Q: How does the starting antibody Fv sit on its target, a bacterial DUF1841 domain-containing protein?

Target: MKVNENLRNAIFEVIDNQINANDPVETAITLKRLMDEGYSEFEAKQFIGQALAVELFYVMKKKVPFNEARYIKNLKNLPKEPAET

Starting design: VH: EVQLVQSGAEVKKPGASVKVSCKASGYTITGGALHWVRQAPGQGLEWIGGIAPKTNRKKYRQKFQGRVTMTADTSTSTVYMELSSLRSEDTAVYYCARLSYSDSSSRNQDDNYVWGQGTLVTVSS VL: DVQVTQSPSSLSASVGDRVTITCRSSQSDKLPRFLYITSWYLHKPGKAPQLLIYEDSNRASGVPDRFSGSGSGTDFTLTISSLQPEDFATYYCMQHLVLSATFGQGTKVEIK

Modelled complex:
């Protein structure tokens, strides 16, 4: 059963959609920054996925709105572990 | 085509330090993280730490914090792991490795999941 | 740090047997296990570890289709559908998130 792989691929698809739409602009900027810092694209998406997973946890499990300000702050601080507050 | 070539075997006394090198060829080391893993006799594989060579950002397993230092020289495509205050239980084969993809596509896993040949470090009194 | 517990520590099986090796990772509220990449390695004495499975379920180049990997929640499995004599080795799972990796303690597979 490939549950974890499917969930990870869904997160990566959300990241790809953000980049393609340039919304928020910080996602594409962060991907380029992390790759310029010497991470692979896959590694950079793992970092961005951590920040996105914080927001998706709150939306799905805590039923609160996606907090874009927190997401953007966490993106800017990567590779530092994302803050939940 | 991608290769990681490590320095030769070392014999050390307790309390000494060892510095093992890992030279990348077939790519530049600025394209992804490099990791150090060891295996002591009769033991399993043990992750020591990882380094992002371009920014010199590092993460060490807590067990090694304070005794391990990883550095990179991007001009020679070489990373180093130095382990200090050696003990007999540090006797092991030390590997450097790439543990994930280094580029934007999954075209060739043989180039992305590469291990060095290993370096035997023997610590004896 | 993520902790990974591999089961069993060793096993004996006959050629043709189906073998299943399990890894369980520690739970984290902040970092769901599906963000980690699970890989499986075969290791024989005197050689570098050989990649079998990458990114949870993908067979590495040259790896026979009798090897398969999967993961759900904190549980990850490697299955060998029909054990062959060359499959005598120690097997390791590894969980990886960028600069961080953790190996299971290994499963020694002995063929009888």
């Amino acid at each position: 059963m490939k549950v974890n792989e499917n969930l990870r691929n869904a997160i990566f698809e959300v990241i790809d959609n953000q980049i393609n739409a340039n919304d928020p602009v910080e996602t594409a900027i962060t991907l380029k920054r992390l790759m310029d810092e010497g991470y692979s694209e896959f590694e950079a998406k793992q970092f961005i996925g951590q920040a996105l997973a914080v927001e998706l946890f709150y939306v799905m499990k805590k039923k609160v709105p996606f907090n874009e300000a927190r997401y953007i702050k966490n993106l800017k601080n990567l590779p530092k572990e994302p803050a939940e507050t | 085509e991608v290769q990681l070539v490590q320095s030769g075997a070392e014999v050390k006394k307790p309390g000494a330090s060892v510095k093992v090198s890992c030279k990348a060829s077939g790519y530049t080391i600025t394209g992804g993280a490099l990791h150090w893993v060891r295996q002591a006799p009769g033991q399993g594989l043990e992750w020591i730490g990882g380094i992002a060579p371009k920014t010199n950002r590092k993460k060490y397993r807590q067990k090694f914090q304070g005794r391990v230092t990883m550095t990179a020289d991007t001009s020679t495509s070489t990373v180093y792991m130095e382990l200090s205050s050696l003990r007999s239980e540090d006797t092991a084969v030390y590997y450097c490795a790439r543990l994930s993809y280094s580029d934007s596509s999954s075209r060739n896993q043989d180039d992305n999941y590469v291990w060095g040949q290993g370096t035997l470090v023997t610590v004896s009194s | 740090d993520v902790q990974v517990t591999q089961s069993p520590s060793s096993l004996s099986a006959s050629v043709g047997d189906r073998v299943t090796i399990t890894c369980r990772s520690s739970q984290s509220d902040k970092l769901p296990r599906f963000l980690y990449i699970t890989s499986w390695y075969l290791h024989k004495p005197g050689k570098a570890p050989q990649l079998l499975i990458y990114e949870d379920s993908n067979r590495a180049s040259g790896v026979p289709d009798r090897f398969s990997g999967s993961g759900s929640g904190t549980d990850f499995t490697l299955t060998i559908s029909s054990l062959q004599p060359e499959d005598f080795a120690t097997y390791y799972c590894m969980q990886h998130l960028v600069l961080s990796a953790t190996f299971g303690q290994g499963t020694k597979v002995e063929i009888k």

A: The heavy-chain loops meet target D36 to E43, while the light chain covers the N-terminal helix around R8 and the helix running through F42, Q46 and Q50. All structures and outcomes here are computed predictions, not assay measurements. Binder residues carry H: or L: for the heavy or light chain, target residues have no prefix, and numbering is sequential along each chain. Each step alters the template, the best design so far.

Q: What do H:S102N, L:E55R and L:L99V do?

A: Predicted binding is much weaker. In the template, L:E55 rests against F42, while H:S102 and L:L99 only graze the target. The variant has no reliable pose, leaving the cause unclear.

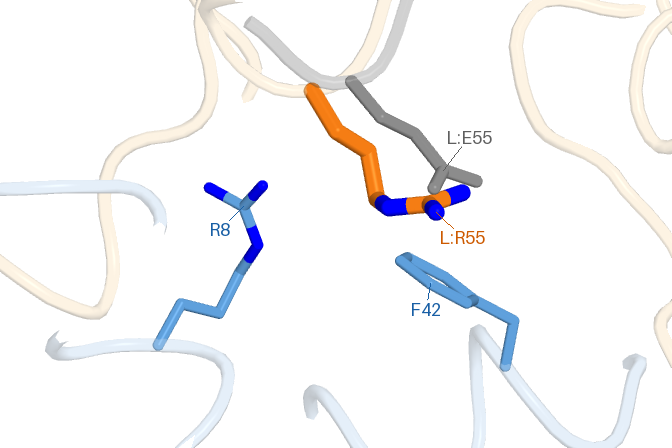
L:E55R laid onto the template's pose, with the old side chain gray, the new orange, and target R8 and F42 blue. The close-ups each come from a single predicted structure, whose polar contacts are dashed; some don't hold up in repeat predictions, and the text doesn't count them.

Q: And L:K30R, L:F34W and L:L99G?

A: Predicted affinity is about level, so the template stays. L:R30 forms a salt bridge with E81, L:W34 keeps the phenylalanine's contacts except its packing against R8, and L:G99 leaves Y39. Lost contacts at H:A52 and H:K54 may offset the bridge.

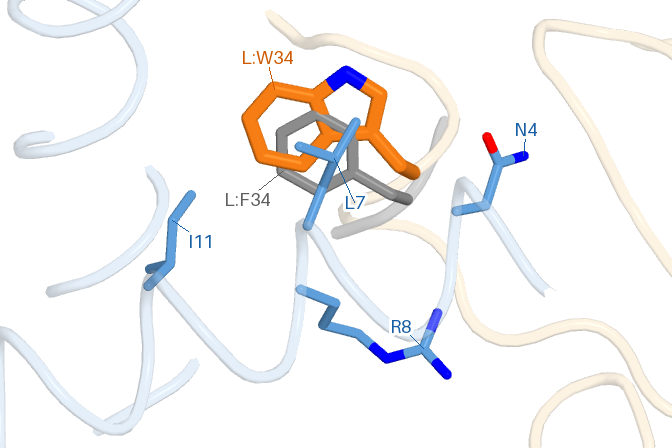
L:F34W beside target N4, L7, R8 and I11.

Q: What about H:K54H alone?

A: It is a far poorer predicted binder. The lysine hydrogen-bonds to the D36 backbone and lies against E37. A shorter, mostly neutral histidine may suit this acidic patch less, though no dependable pose confirms that.

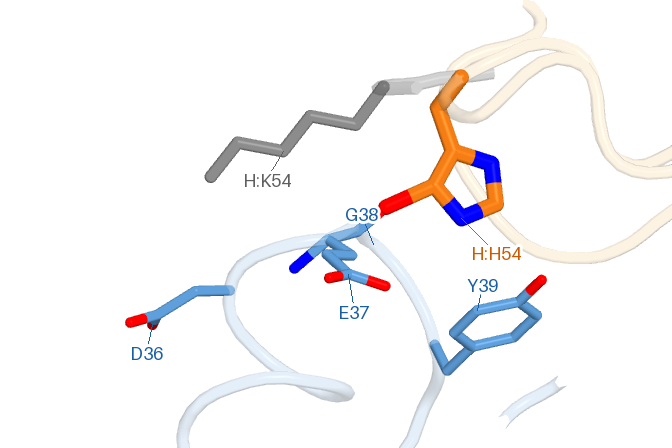
H:K54H near target D36 to Y39.

Q: How do H:G32L, H:S104N and L:L35F fare?

A: Predicted affinity is lower. Originally, H:G32 pairs backbones with G38, H:S104 hydrogen-bonds to E41, and L:L35 lies over G49 and Q50. Each replacement is larger, so crowding is plausible, but the variant's placement is uncertain.

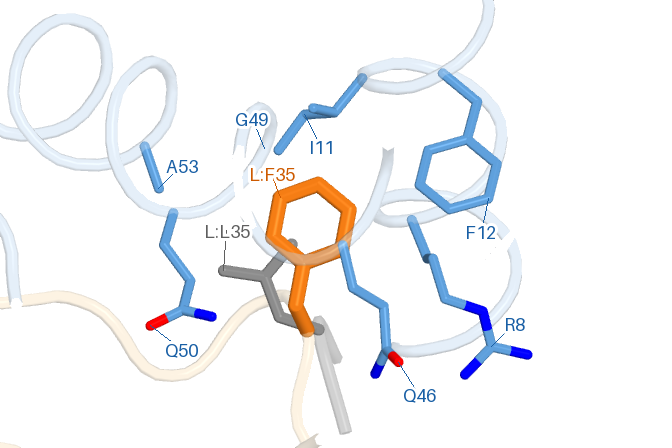
L:L35F among target I11, G49 and Q50.

Q: What happens with H:S100D, L:S57P and L:L97R?

A: Predicted affinity is far lower. The template's serines hydrogen-bond to E43 and E5 respectively, and L:L97 touches Q46. Aspartate may repel E43, and proline has no hydroxyl to offer E5, but no settled pose supports either idea.

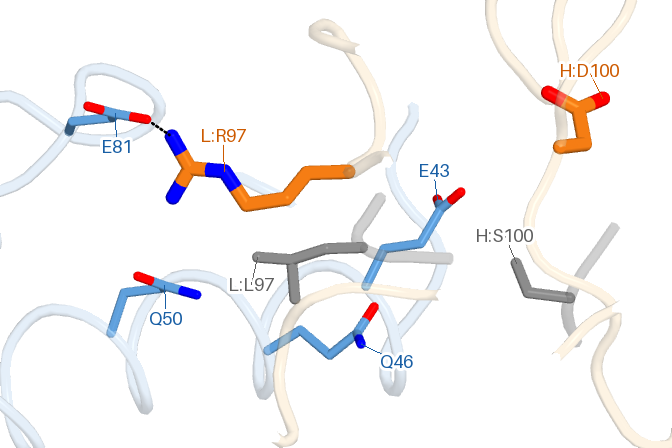
L:L97R and H:S100D near target E43, Q46 and Q50.

Q: What follows from H:K54G, H:Y101F and L:Y36H?

A: Predicted binding is weaker. Glycine removes the side chain reaching D36 and E37. H:Y101 and L:Y36 bond to S40 and R8 through their backbones, which the replacements could also do, but without a trustworthy pose the effects remain unresolved.

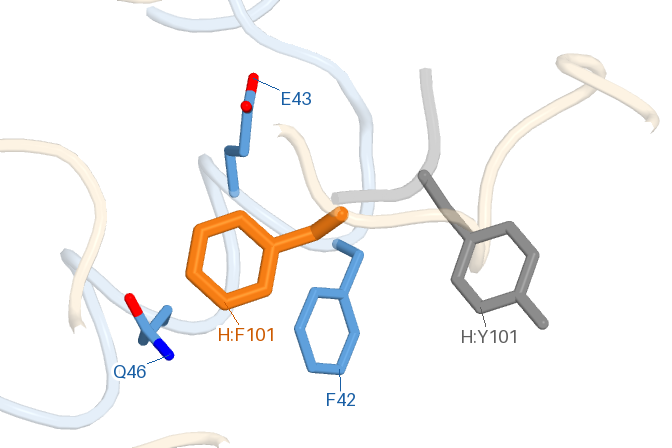
H:Y101F beside target F42, E43 and Q46.

Q: And H:S104Y, L:L31P and L:V98G?

A: This is a comparable predicted binder, and the template stays. H:Y104 loses the bond to E41, L:P31 still meets Q50, and L:G98 gives up most of valine's contact with Y39, E43, Q46 and F47. New polar contacts, including a salt bridge from L:K30 to E84, may compensate.

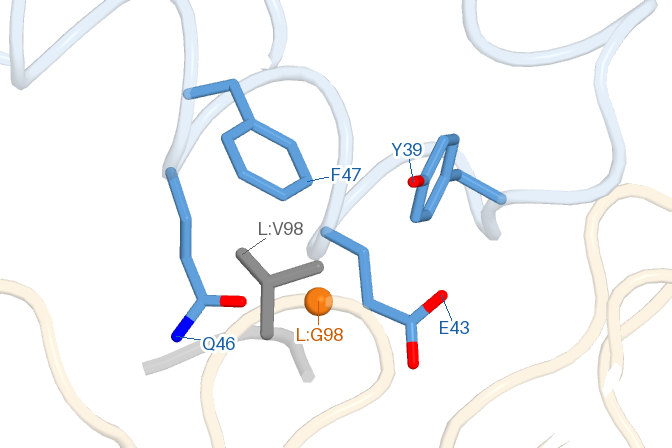
L:V98G facing target Y39, E43, Q46 and F47.

Q: What do H:R57K, L:I37T and L:L97F do?

A: Predicted binding is much stronger, and this becomes the template. Where leucine touches only Q46, the broader ring of L:F97 spans Q46, F47 and Q50. L:T37 keeps F42 and adds R8, while H:K57 leaves P79 and just brushes Y39. H:T55 and L:H96 gain hydrogen bonds. The wider packing probably helps, though no single change can take the credit.

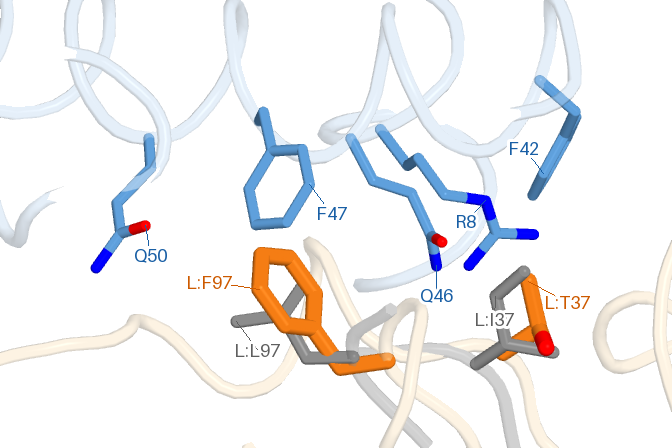
L:I37T and L:L97F with target R8, F42, Q46, F47 and Q50.

Q: What if L:T37P follows?

A: The result is a poorer predicted binder. Proline touches R8 and F42 as threonine does, but backbone hydrogen bonds from L:Y36 to R8 and L:H96 to Q46 vanish. Its rigid ring may distort the loop, outweighing new bonds to E5.

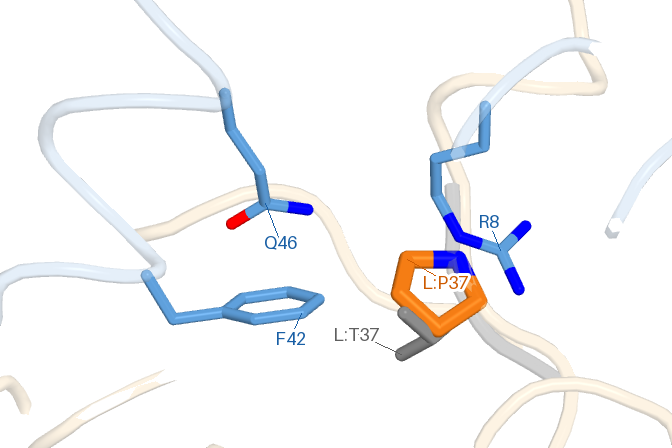
L:T37P near target R8, F42 and Q46.

Q: And L:E55D?

A: Predicted affinity is higher, so the change joins the template. Glutamate rests on F42 and bonds to R8 through its backbone. The shorter aspartate trades these for a salt bridge with R8, which suggests a better-placed charge.

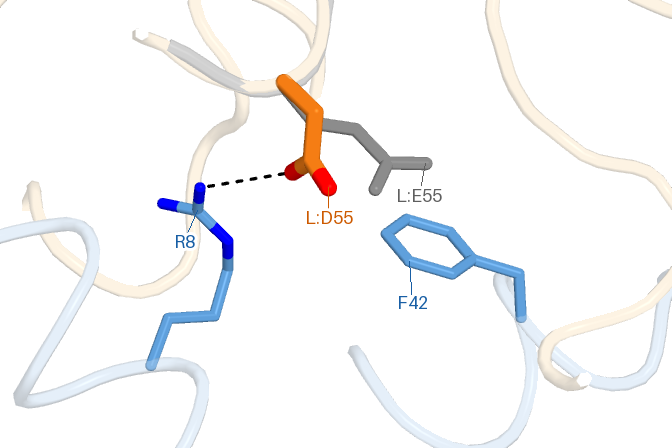
L:E55D beside target R8 and F42.

Q: How do L:K30Y, L:D55T and L:F97L fare?

A: They make a much poorer predicted binder. L:Y30 loses lysine's backbone bond to Q50 and most contact with E81, L:T55 swaps the R8 salt bridge for packing against F42, and L:L97 no longer reaches F47. Any of these losses could contribute.

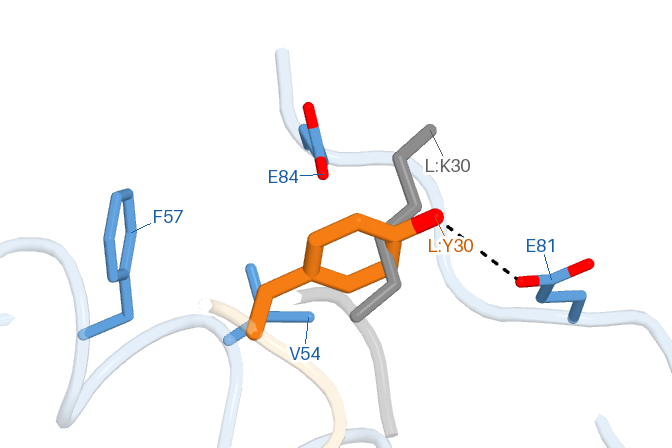
L:K30Y, with the template laid onto the variant's pose, near target V54, F57, E81 and E84.

Q: What about H:A33N, L:K30N and L:P32M?

A: Predicted binding is far weaker. H:N33 still bonds to E43, but L:N30 lets go of Q50 and E81, and L:M32, like the proline, only skims the surface. Backbone pairing of H:G32 with G38 and H:S102 with E41 also disappears, possibly loosening the heavy chain's hold.

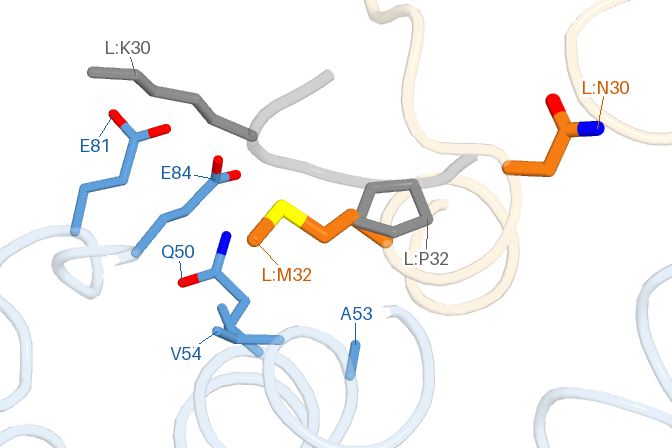
L:P32M and L:K30N near target Q50, A53, V54 and E81.

Q: And L:V98F alone?

A: Predicted affinity is much lower. The ring still meets Y39, E43 and F47 but loses valine's packing and backbone bond with Q46. Heavy-chain bonds to E41 and E43 go too, suggesting that the bulk displaces neighboring loops.

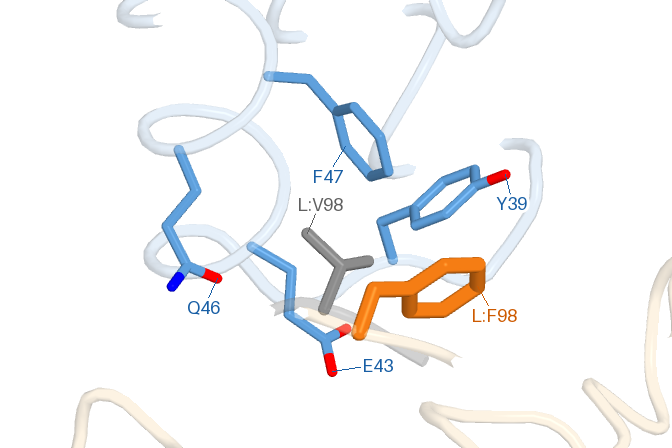
L:V98F among target Y39, E43, Q46 and F47.

Q: What does H:D103R do?

A: This step gives weaker predicted binding. The aspartate sits near the like-charged E41, yet arginine forms no salt bridge there and merely grazes F42. H:S104 loses its packing with K45 and L:K30 its bond to Q50, but the local contacts offer little explanation.

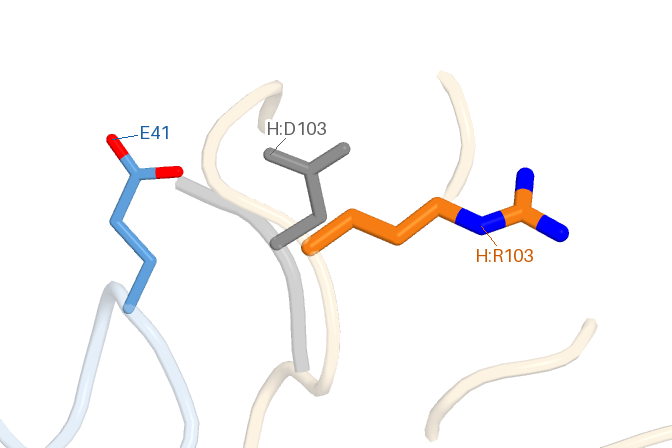
H:D103R beside target E41.

Q: What comes of H:A52V, H:Y101R and L:V98A?

A: A better predicted binder results and becomes the template. H:V52 adds G38 to alanine's contact with Y39, and H:R101 stays against F42 without the bond to S40. L:A98 packs only against F47 but keeps the backbone bond to Q46. H:K57 gains a salt bridge with E37 as L:D55 loses its own with R8. A closer fit around E37 to Y39 may be responsible, though the changes' effects cannot be separated.

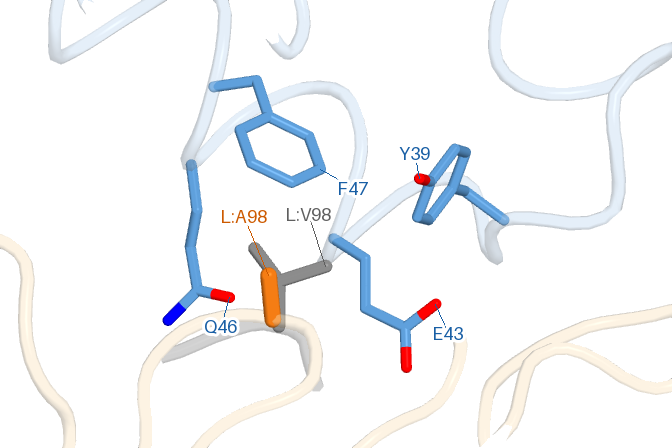
L:V98A facing target Y39, E43, Q46 and F47.

Q: And H:D103Y?

A: Predicted affinity is essentially unchanged, and the template stays. Tyrosine still lies against E41, without the like charge, and H:S104 gains contacts with E41 and K45. Since neither replacement at H:D103 helps, that repulsion probably costs little.

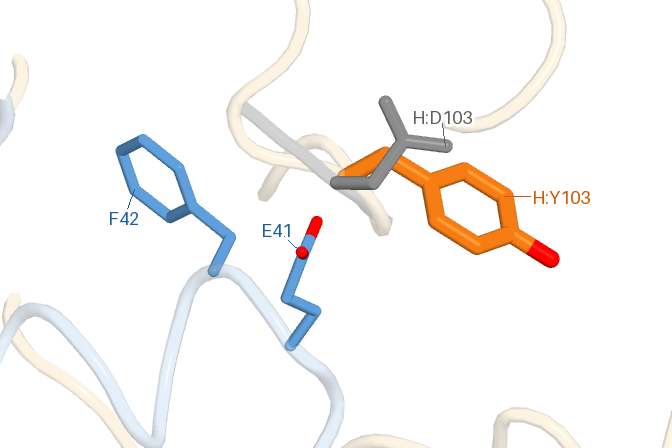
H:D103Y near target E41 and F42.

Q: What about H:T30Q, H:K57H and H:S102T?

A: Predicted binding is similar, so these changes are not kept. H:Q30 loses a marginal touch on G38. H:H57 exchanges the E37 salt bridge for packing there and a hydrogen bond to Y39. H:T102 retains serine's backbone bonds with E41 and F42.

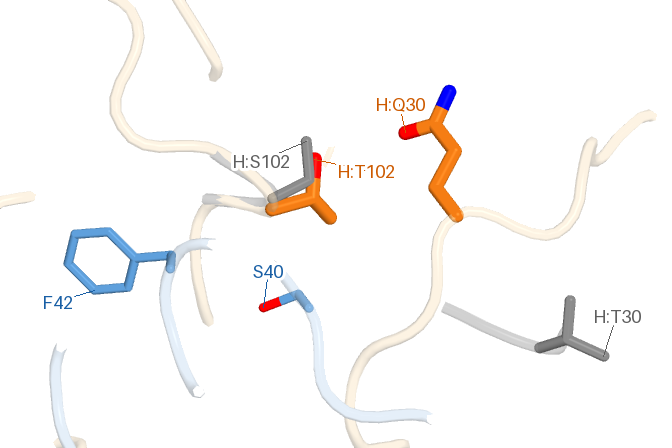
H:S102T and H:T30Q near target S40 and F42.

Q: Which design is best overall?

A: The template carrying H:A52V, H:R57K, H:Y101R, L:I37T, L:E55D, L:L97F and L:V98A. It is a far better predicted binder than the start, with a confidently modelled interface.

Final design: VH: EVQLVQSGAEVKKPGASVKVSCKASGYTITGGALHWVRQAPGQGLEWIGGIVPKTNKKKYRQKFQGRVTMTADTSTSTVYMELSSLRSEDTAVYYCARLSRSDSSSRNQDDNYVWGQGTLVTVSS VL: DVQVTQSPSSLSASVGDRVTITCRSSQSDKLPRFLYTTSWYLHKPGKAPQLLIYDDSNRASGVPDRFSGSGSGTDFTLTISSLQPEDFATYYCMQHFALSATFGQGTKVEIK

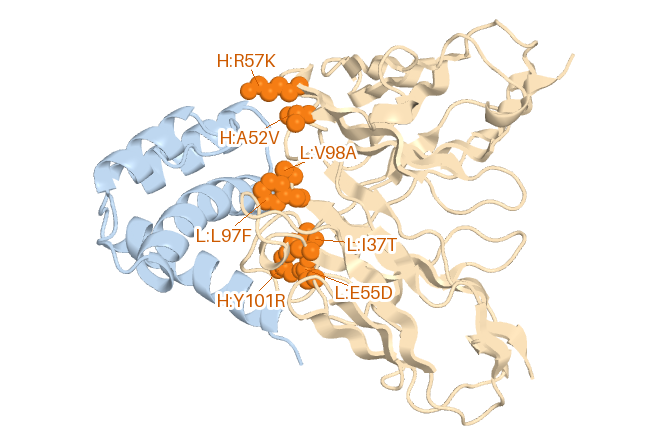
The final complex, with the target pale blue, the binder pale orange, and side chains that differ from the start as orange spheres.

Q: What does this target want from a binder?

A: The predictions favor an aromatic L:F97 across Q46, F47 and Q50, beside a small residue such as L:A98. Around R8 they favor L:T37 and the short acids L:D55 and L:D56, with an aromatic ring at L:F34 over L7 and I11. H:K54 suits the acidic D36 and E37, a compact hydrophobic H:V52 fits against G38 and Y39, and a positive residue seems preferable at L:K30, near E81. Several of these preferences rest on grouped changes or on contacts alone.

They also favor preserving the backbone hydrogen bonds to R8, G38, E41 and Q46. The clearest things to avoid, each lowering predicted affinity by itself, are a bulky ring at L:A98, proline at L:T37, histidine at H:K54 and arginine at H:D103.